Q: How can a nanobody grip a surface that mixes exposed hydrophobic side chains with charges of both signs? The target is chloroplast translation initiation factor IF-1 from flowering plants.

Target: MKEQKWVHEGLITESLPNGMFRVRLDNEDLILGYISGRIRRSFIRILPGDRVKIEVSRYDSTRGRIIYRLRNKDSND

Starting nanobody, numbered sequentially along the chain: EVQLVESGGGLVQPGGSLRLSCTASGMDVSGYNVGWYRQAPGNQRELAATISTGGSTNYADSVKGRFTISRDKNTVYLQMNSLKPEDTAVYYCHLARVGRGPSIEEYWGQGTQVTVSS

In silico complex, binder last:
Amino acid sequence: MKEQKWVHEGLITESLPNGMFRVRLDNEDLILGYISGRIRRSFIRILPGDRVKIEVSRYDSTRGRIIYRLRNKDSND
Amino acid sequence: EVQLVESGGGLVQPGGSLRLSCTASGMDVSGYNVGWYRQAPGNQRELAATISTGGSTNYADSVKGRFTISRDKNTVYLQMNSLKPEDTAVYYCHLARVGRGPSIEEYWGQGTQVTVSS
Repeated sequence: MKEQKWVHEGLITESLPNGMFRVRLDNEDLILGYISGRIRRSFIRILPGDRVKIEVSRYDSTRGRIIYRLRNKDSND
Repeated sequence: EVQLVESGGGLVQPGGSLRLSCTASGMDVSGYNVGWYRQAPGNQRELAATISTGGSTNYADSVKGRFTISRDKNTVYLQMNSLKPEDTAVYYCHLARVGRGPSIEEYWGQGTQVTVSS
């Protein structure tokens, strides 16, 4: 809570070695993503083409923690 | 080779303004994530402002509304208004982009001192 982080949305474009992913943010930046413990515990696999929410700390703008896989959802798709 | 040169730092009174510039010789900065980091003595270097490849900006809460990041083809700017003593730090410009695989291509300037004091 004390540390400011910025949450972005983006697209997973590539799975990378060591559990990393290439993420194209909606602000057009490319960053490296890694999954959160929440995602891991949820049995969710992150694949190219998935949209995610990713949390970027103020100490390293090039890496982020993937905290949600976004879903197109049920009703009006 | 890319070299980043900061300028515009100095001594200023509280409430004053400074404009920092960072020139990337020989390259277009638009392909990079651009940031101004700052580091006060004894603290970890932190991001004060960033402008994305797409032009979206983010600011640390401590500077929001007072600082403005912008860029042109080979120069990045940080306009700093309503300066406070807690803004005293060395300010670094930083360019980065993700390369092939998990690699990151990044460049740092040498830093410019900003001192806000009576």

A: It has to cover the greasy parts while finding partners for the polar ones. The site spans strands carrying the target's W6, R22, D29 and L30 to L32, and loops carrying N27 and R58 to T62. Every structure and outcome here is a prediction, with no measured affinity behind it. Each mutant is built on and compared with the reference, the best design so far.

Q: What do Y59W in CDR2 and R100S in CDR3 do?

A: Predicted affinity is lower. The binder's Y59 bonds to the target's Q4 through its backbone, and R100 only grazes the target's R22. The mutant has no reliable pose, so contacts cannot show which mutation is responsible.

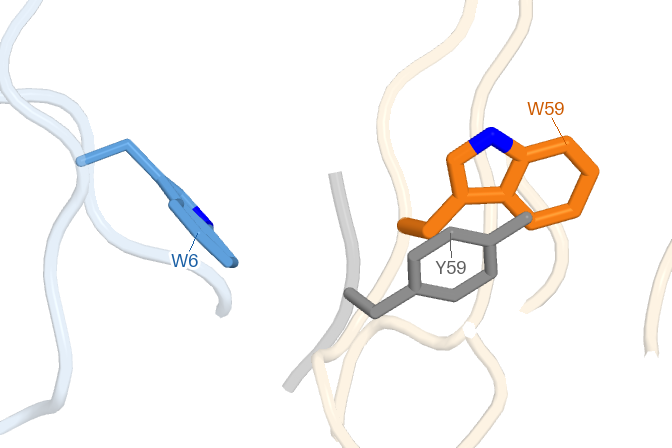
Y59W beside the target's W6, with the old side chain gray, the new one orange and target residues blue. Dashes in these pictures mark polar contacts in a single prediction; the discussion ignores those that don't recur across predictions.

Q: And N33F in CDR1 with N58T in CDR2?

A: The modelled interface deteriorates sharply. In the reference, N33 hydrogen-bonds to the target's D29 and S61, while N58 rests against its W6. The mutant cannot be placed with confidence. An aromatic ring may be too bulky at 33, but N58T could also be to blame.

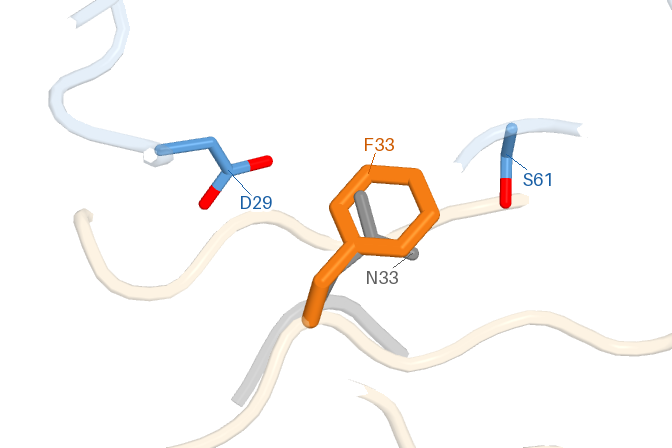
N33F with the target's D29 and S61.

Q: What about N33K alone?

A: This mutant is more likely to bind, by the model. Lysine trades the two hydrogen bonds for a salt bridge to the target's D29 and packs against both D29 and S61. The binder's L47 also gains a backbone hydrogen bond to the target's R58. Pairing opposite charges plausibly helps, and K33 enters the reference.

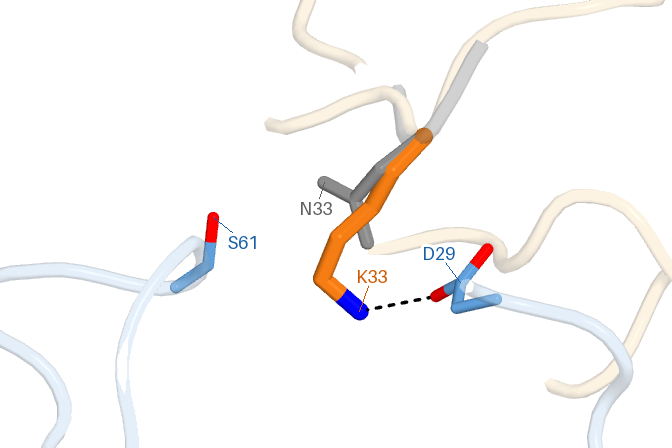
N33K with the target's D29 and S61.

Q: How does S52R in CDR2 fare?

A: Predicted affinity is much lower. The binder's S52 sits against the target's N27 and hydrogen-bonds to its backbone. With arginine, no dependable pose emerges. A long side chain probably cannot fit where a small hydroxyl reaches the target's main chain.

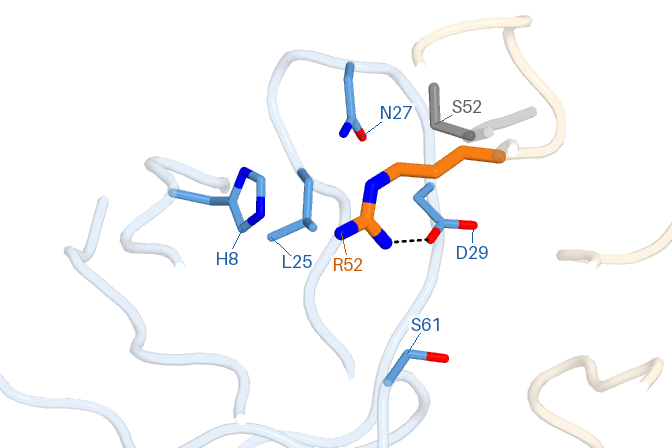
S52R among the target's H8, L25, N27, D29 and S61.

Q: Suppose K33I is combined with P102E in CDR3.

A: The modelled interface improves, and both mutations are carried forward. I33 still packs on the target's D29, without the salt bridge or the S61 contact. E102 settles against the target's L16, which proline only brushed. The binder also loses L47's added hydrogen bond, A60's contact with the target's R58 and I104's with its R63. These contacts do not explain the gain, and neither mutation can be credited alone, but the salt bridge is evidently dispensable here.

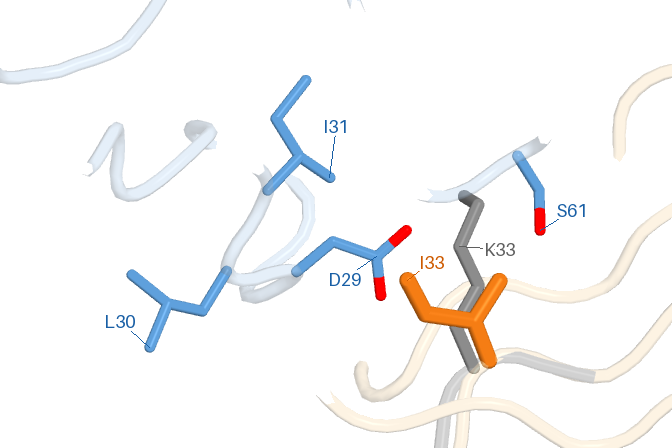
K33I with the target's D29, L30, I31 and S61.

Q: What happens with I104W in CDR3?

A: The mutant is far less likely to bind, by the model. The binder's I104 packs against the target's L32 and T62, and tryptophan leaves no trustworthy pose. The space may suit a compact branched side chain better than a broad, rigid ring.

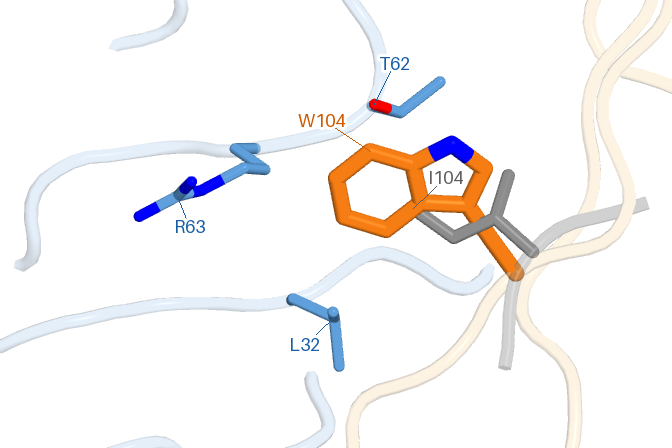
I104W with the target's L32, T62 and R63.

Q: And S52A with I104Y?

A: Predicted affinity falls a long way. Alanine removes the hydroxyl that bonds to the backbone of the target's N27, and tyrosine puts a ring where isoleucine meets its L32 and T62. Either could do harm, and the pose is too uncertain to say more.

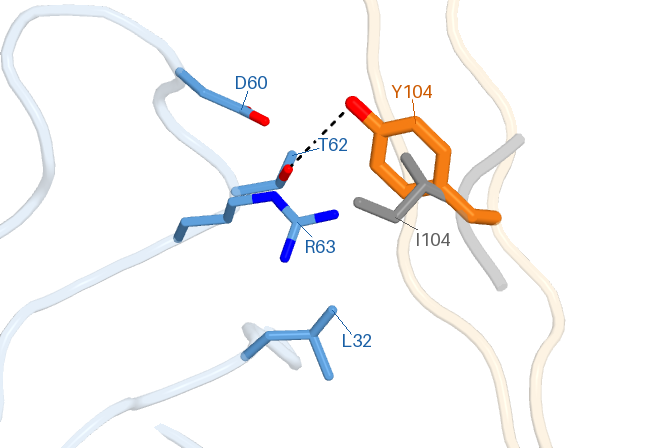
I104Y with the target's L32, D60, T62 and R63.

Q: What comes of G101Q and E102I, neighbours in CDR3?

A: The modelled interface deteriorates. Q101 keeps glycine's backbone hydrogen bond to the target's R22, and I102 touches its M20 as well as L16. Elsewhere, the binder's T53 gains a bond to the backbone of the target's E28, while L47 loses contact with its S61. The added hydrophobic contact is not enough, perhaps because the loop needs glycine's flexibility.

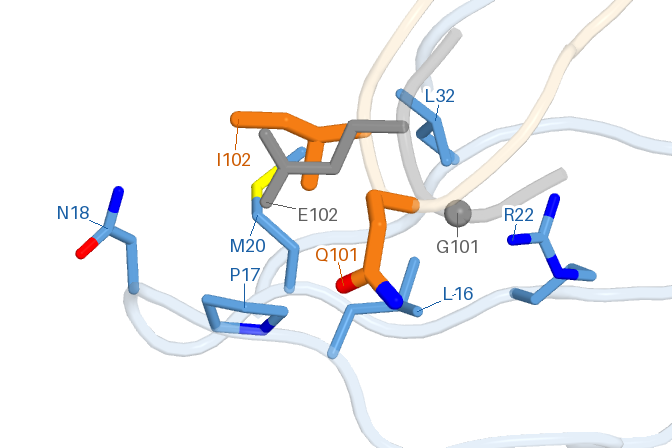
E102I and G101Q near the target's L16, P17, M20, R22 and L32.

Q: How about G101D by itself?

A: Predicted affinity is much lower. Although an acid might seem a natural partner for the target's R22, the backbone hydrogen bond disappears and D101 hardly reaches that arginine. The binder's L47 again loses the target's S61. Glycine may allow a backbone shape that aspartate disfavors.

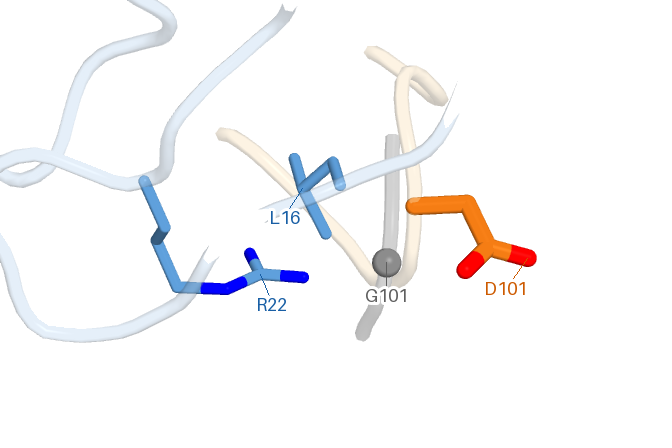
G101D with the target's L16 and R22.

Q: What do T53D in CDR2 and G101T give?

A: By the model, binding becomes far less likely. T101 retains the bond to the target's R22, but D53 loses threonine's hydrogen bonds to its D29 and packing on E28. The binder's S52 and G54 lose their bonds to the target's N27, and Y59 its bond to Q4, while I33 gains contact with S61. Repulsion between neighbouring acids could be dislodging CDR2, though G101T may contribute.

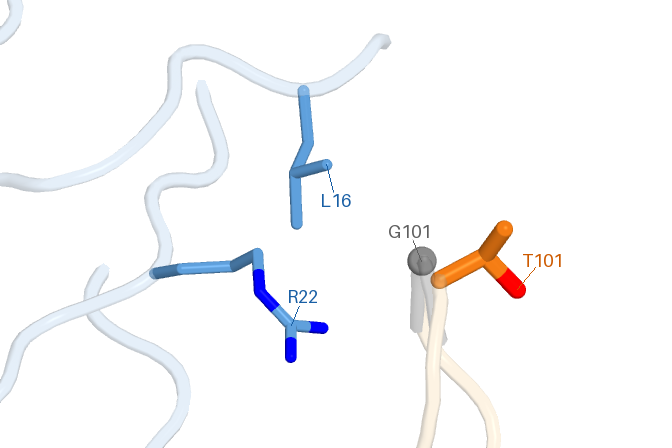
G101T with the target's L16 and R22.

Q: And S56A in CDR2 with G101A?

A: Predicted affinity is lower. Either residue at 56 only skims the target's N27, and A101 keeps the bond to its R22. The binder's I104 regains the target's R63, but framework residues E46 and L47 lose contact with the target's Y59 and S61, respectively. The result fits a preference for glycine at 101 without isolating it.

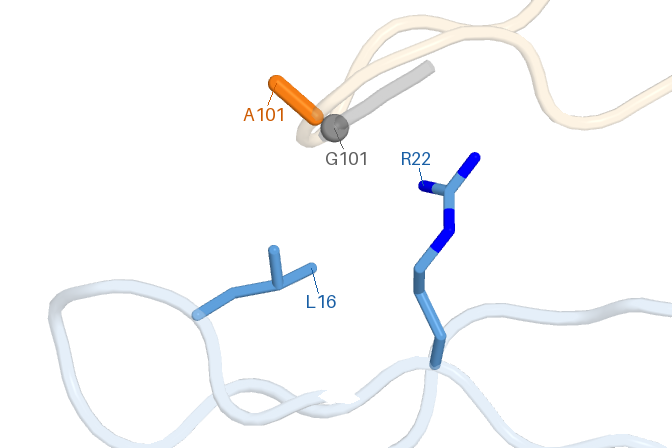
G101A with the target's L16 and R22.

Q: What is the effect of S52L with E102I?

A: The modelled interface deteriorates badly, with no credible pose. Leucine cannot make serine's hydrogen bond to the target's N27, and isoleucine replaces the glutamate lying on its L16. Since the earlier mutant with I102 keeps a pose, S52L is the likelier culprit.

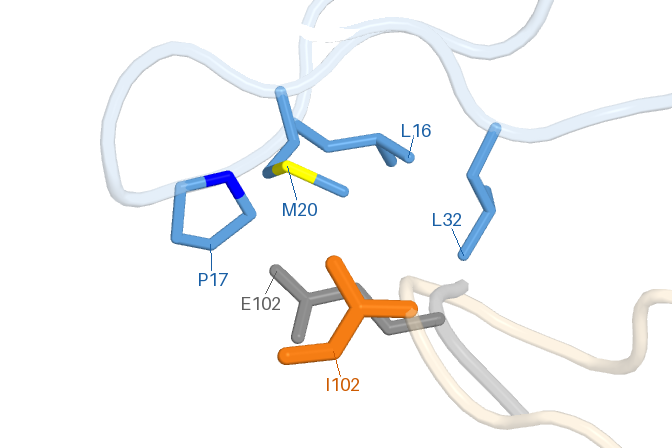
E102I with the target's L16, P17, M20 and L32.

Q: How do S56Y and I104S fare together?

A: This pair is much less likely to bind, by the model. Y56 now packs on the target's N27, and S104 hydrogen-bonds to its T62 but gives up L32. The binder's I33 and T53 gain contacts too. However, framework residues Y37, Q44 and E46 lose, respectively, a bond to the backbone of the target's S61, packing on its Y59 and a salt bridge to its R58. The new contacts apparently cannot make up for those losses.

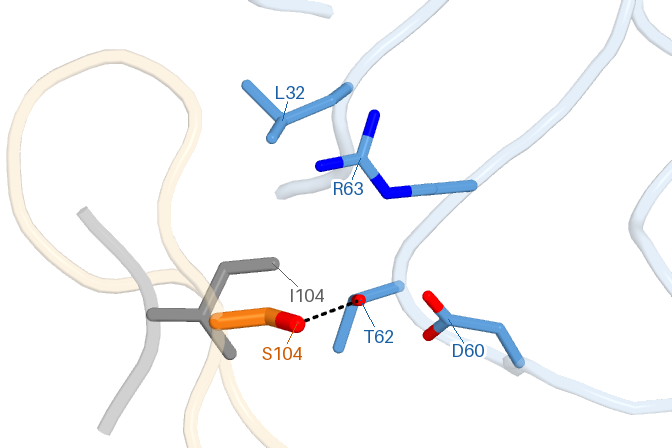
I104S with the target's L32, D60, T62 and R63.

Q: What about V98N in CDR3?

A: Predicted affinity drops. The binder's V98 lies across the target's L30, I31 and L32. Asparagine hydrogen-bonds to the target's R22 and the backbone of L30, but of those three it packs only on L30. The binder's G99 also loses its bond to R22. This patch seems to reward hydrophobic cover more than new polar bonds.

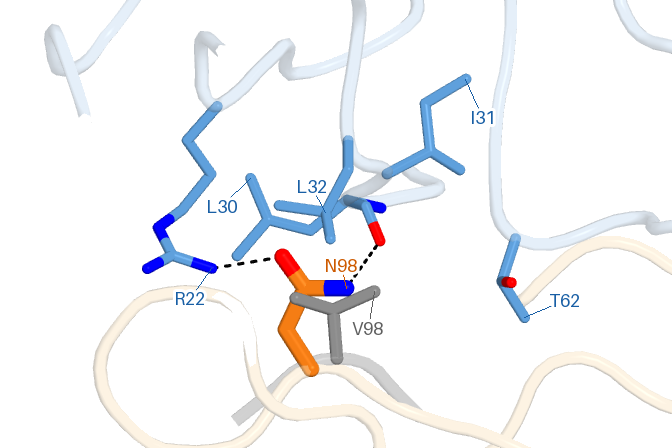
V98N with the target's R22, L30, I31, L32 and T62.

Q: And G101W with I104Y?

A: The modelled interface deteriorates severely, and the pose becomes unreliable. Rings replace both the glycine bonded to the target's R22 and the isoleucine against its L32 and T62. Crowding is plausible at either position.

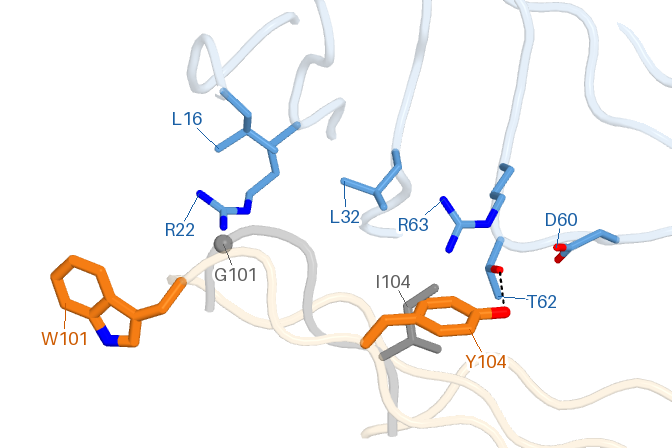
I104Y and G101W near the target's L16, R22, L32, T62 and R63.

Q: What follows from N58E in CDR2 and G99L in CDR3?

A: Predicted affinity is higher, and this becomes the reference. E58 keeps the packing on the target's W6 and adds a hydrogen bond to its H8. L99 preserves glycine's backbone bond to the target's R22. This pair alone cannot show which mutation matters.

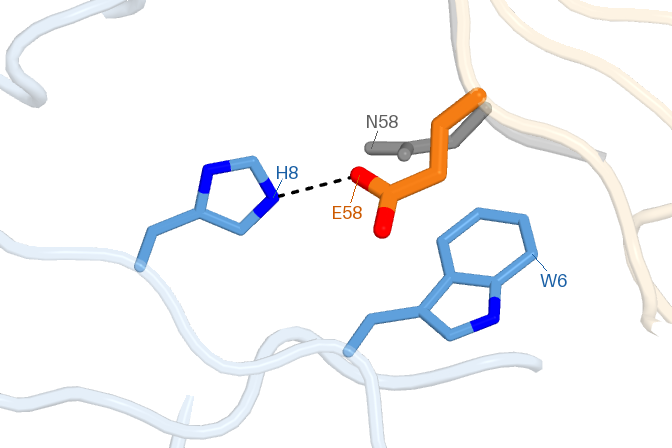
N58E with the target's W6 and H8.

Q: What does the reversion E58N do?

A: Predicted affinity is essentially unchanged, and the reference keeps E58. Asparagine now also packs on the target's W6 and bonds to its H8, so the charge appears unnecessary. That points to G99L as the source of the previous gain. Leucine shows no new contact, though it may steady the CDR3 loop.

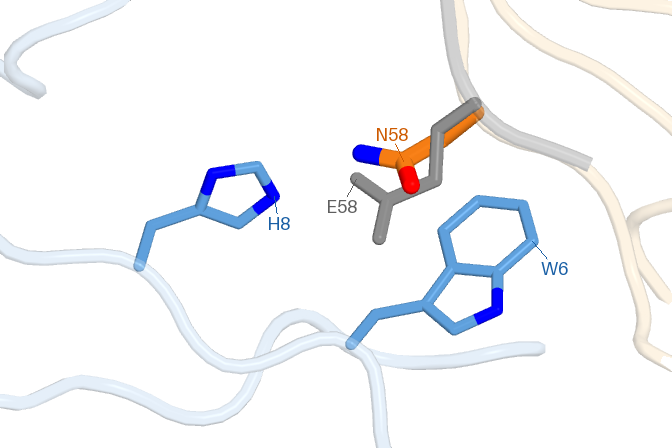
E58N with the target's W6 and H8.

Q: Which design comes out best overall?

A: The one carrying N33I, N58E, G99L and P102E. By the model, it is far more likely to bind than the starting nanobody, and its interface is predicted with confidence.

Final design: EVQLVESGGGLVQPGGSLRLSCTASGMDVSGYIVGWYRQAPGNQRELAATISTGGSTEYADSVKGRFTISRDKNTVYLQMNSLKPEDTAVYYCHLARVLRGESIEEYWGQGTQVTVSS

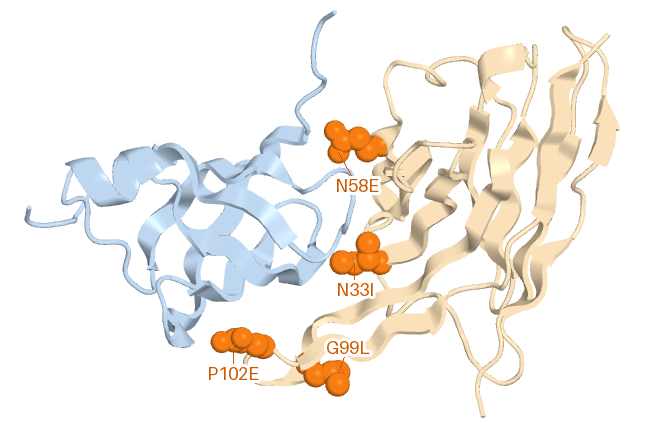
The final complex, with the target pale blue, the binder pale orange and side chains that differ from the start as orange spheres.

Q: What does this target want from a binder?

A: The predictions favor compact hydrophobic side chains at binder positions 98 and 104, covering the target's L30 to L32 and T62. They favor leucine at 99 and glycine at 101, both holding the target's R22 through their backbones. In CDR2, they favor small hydroxyl residues, S52 and T53, which join G54 in bonding to the target's N27 and D29. Glutamate and asparagine serve equally at 58, against its W6 and H8. Near the target's D29, position 33 accepts lysine, or isoleucine in combination with E102.

The framework carries part of the interface too: Y37, Q44, E46 and L47 hold the target's loop from R58 to S61, and D61 holds its Q4. The predictions discourage replacing S52 or G101, putting aromatic rings at 104, placing an acid at 53 beside the target's own acids, and trading hydrophobic cover for extra hydrogen bonds, though several of these warnings rest on paired mutations.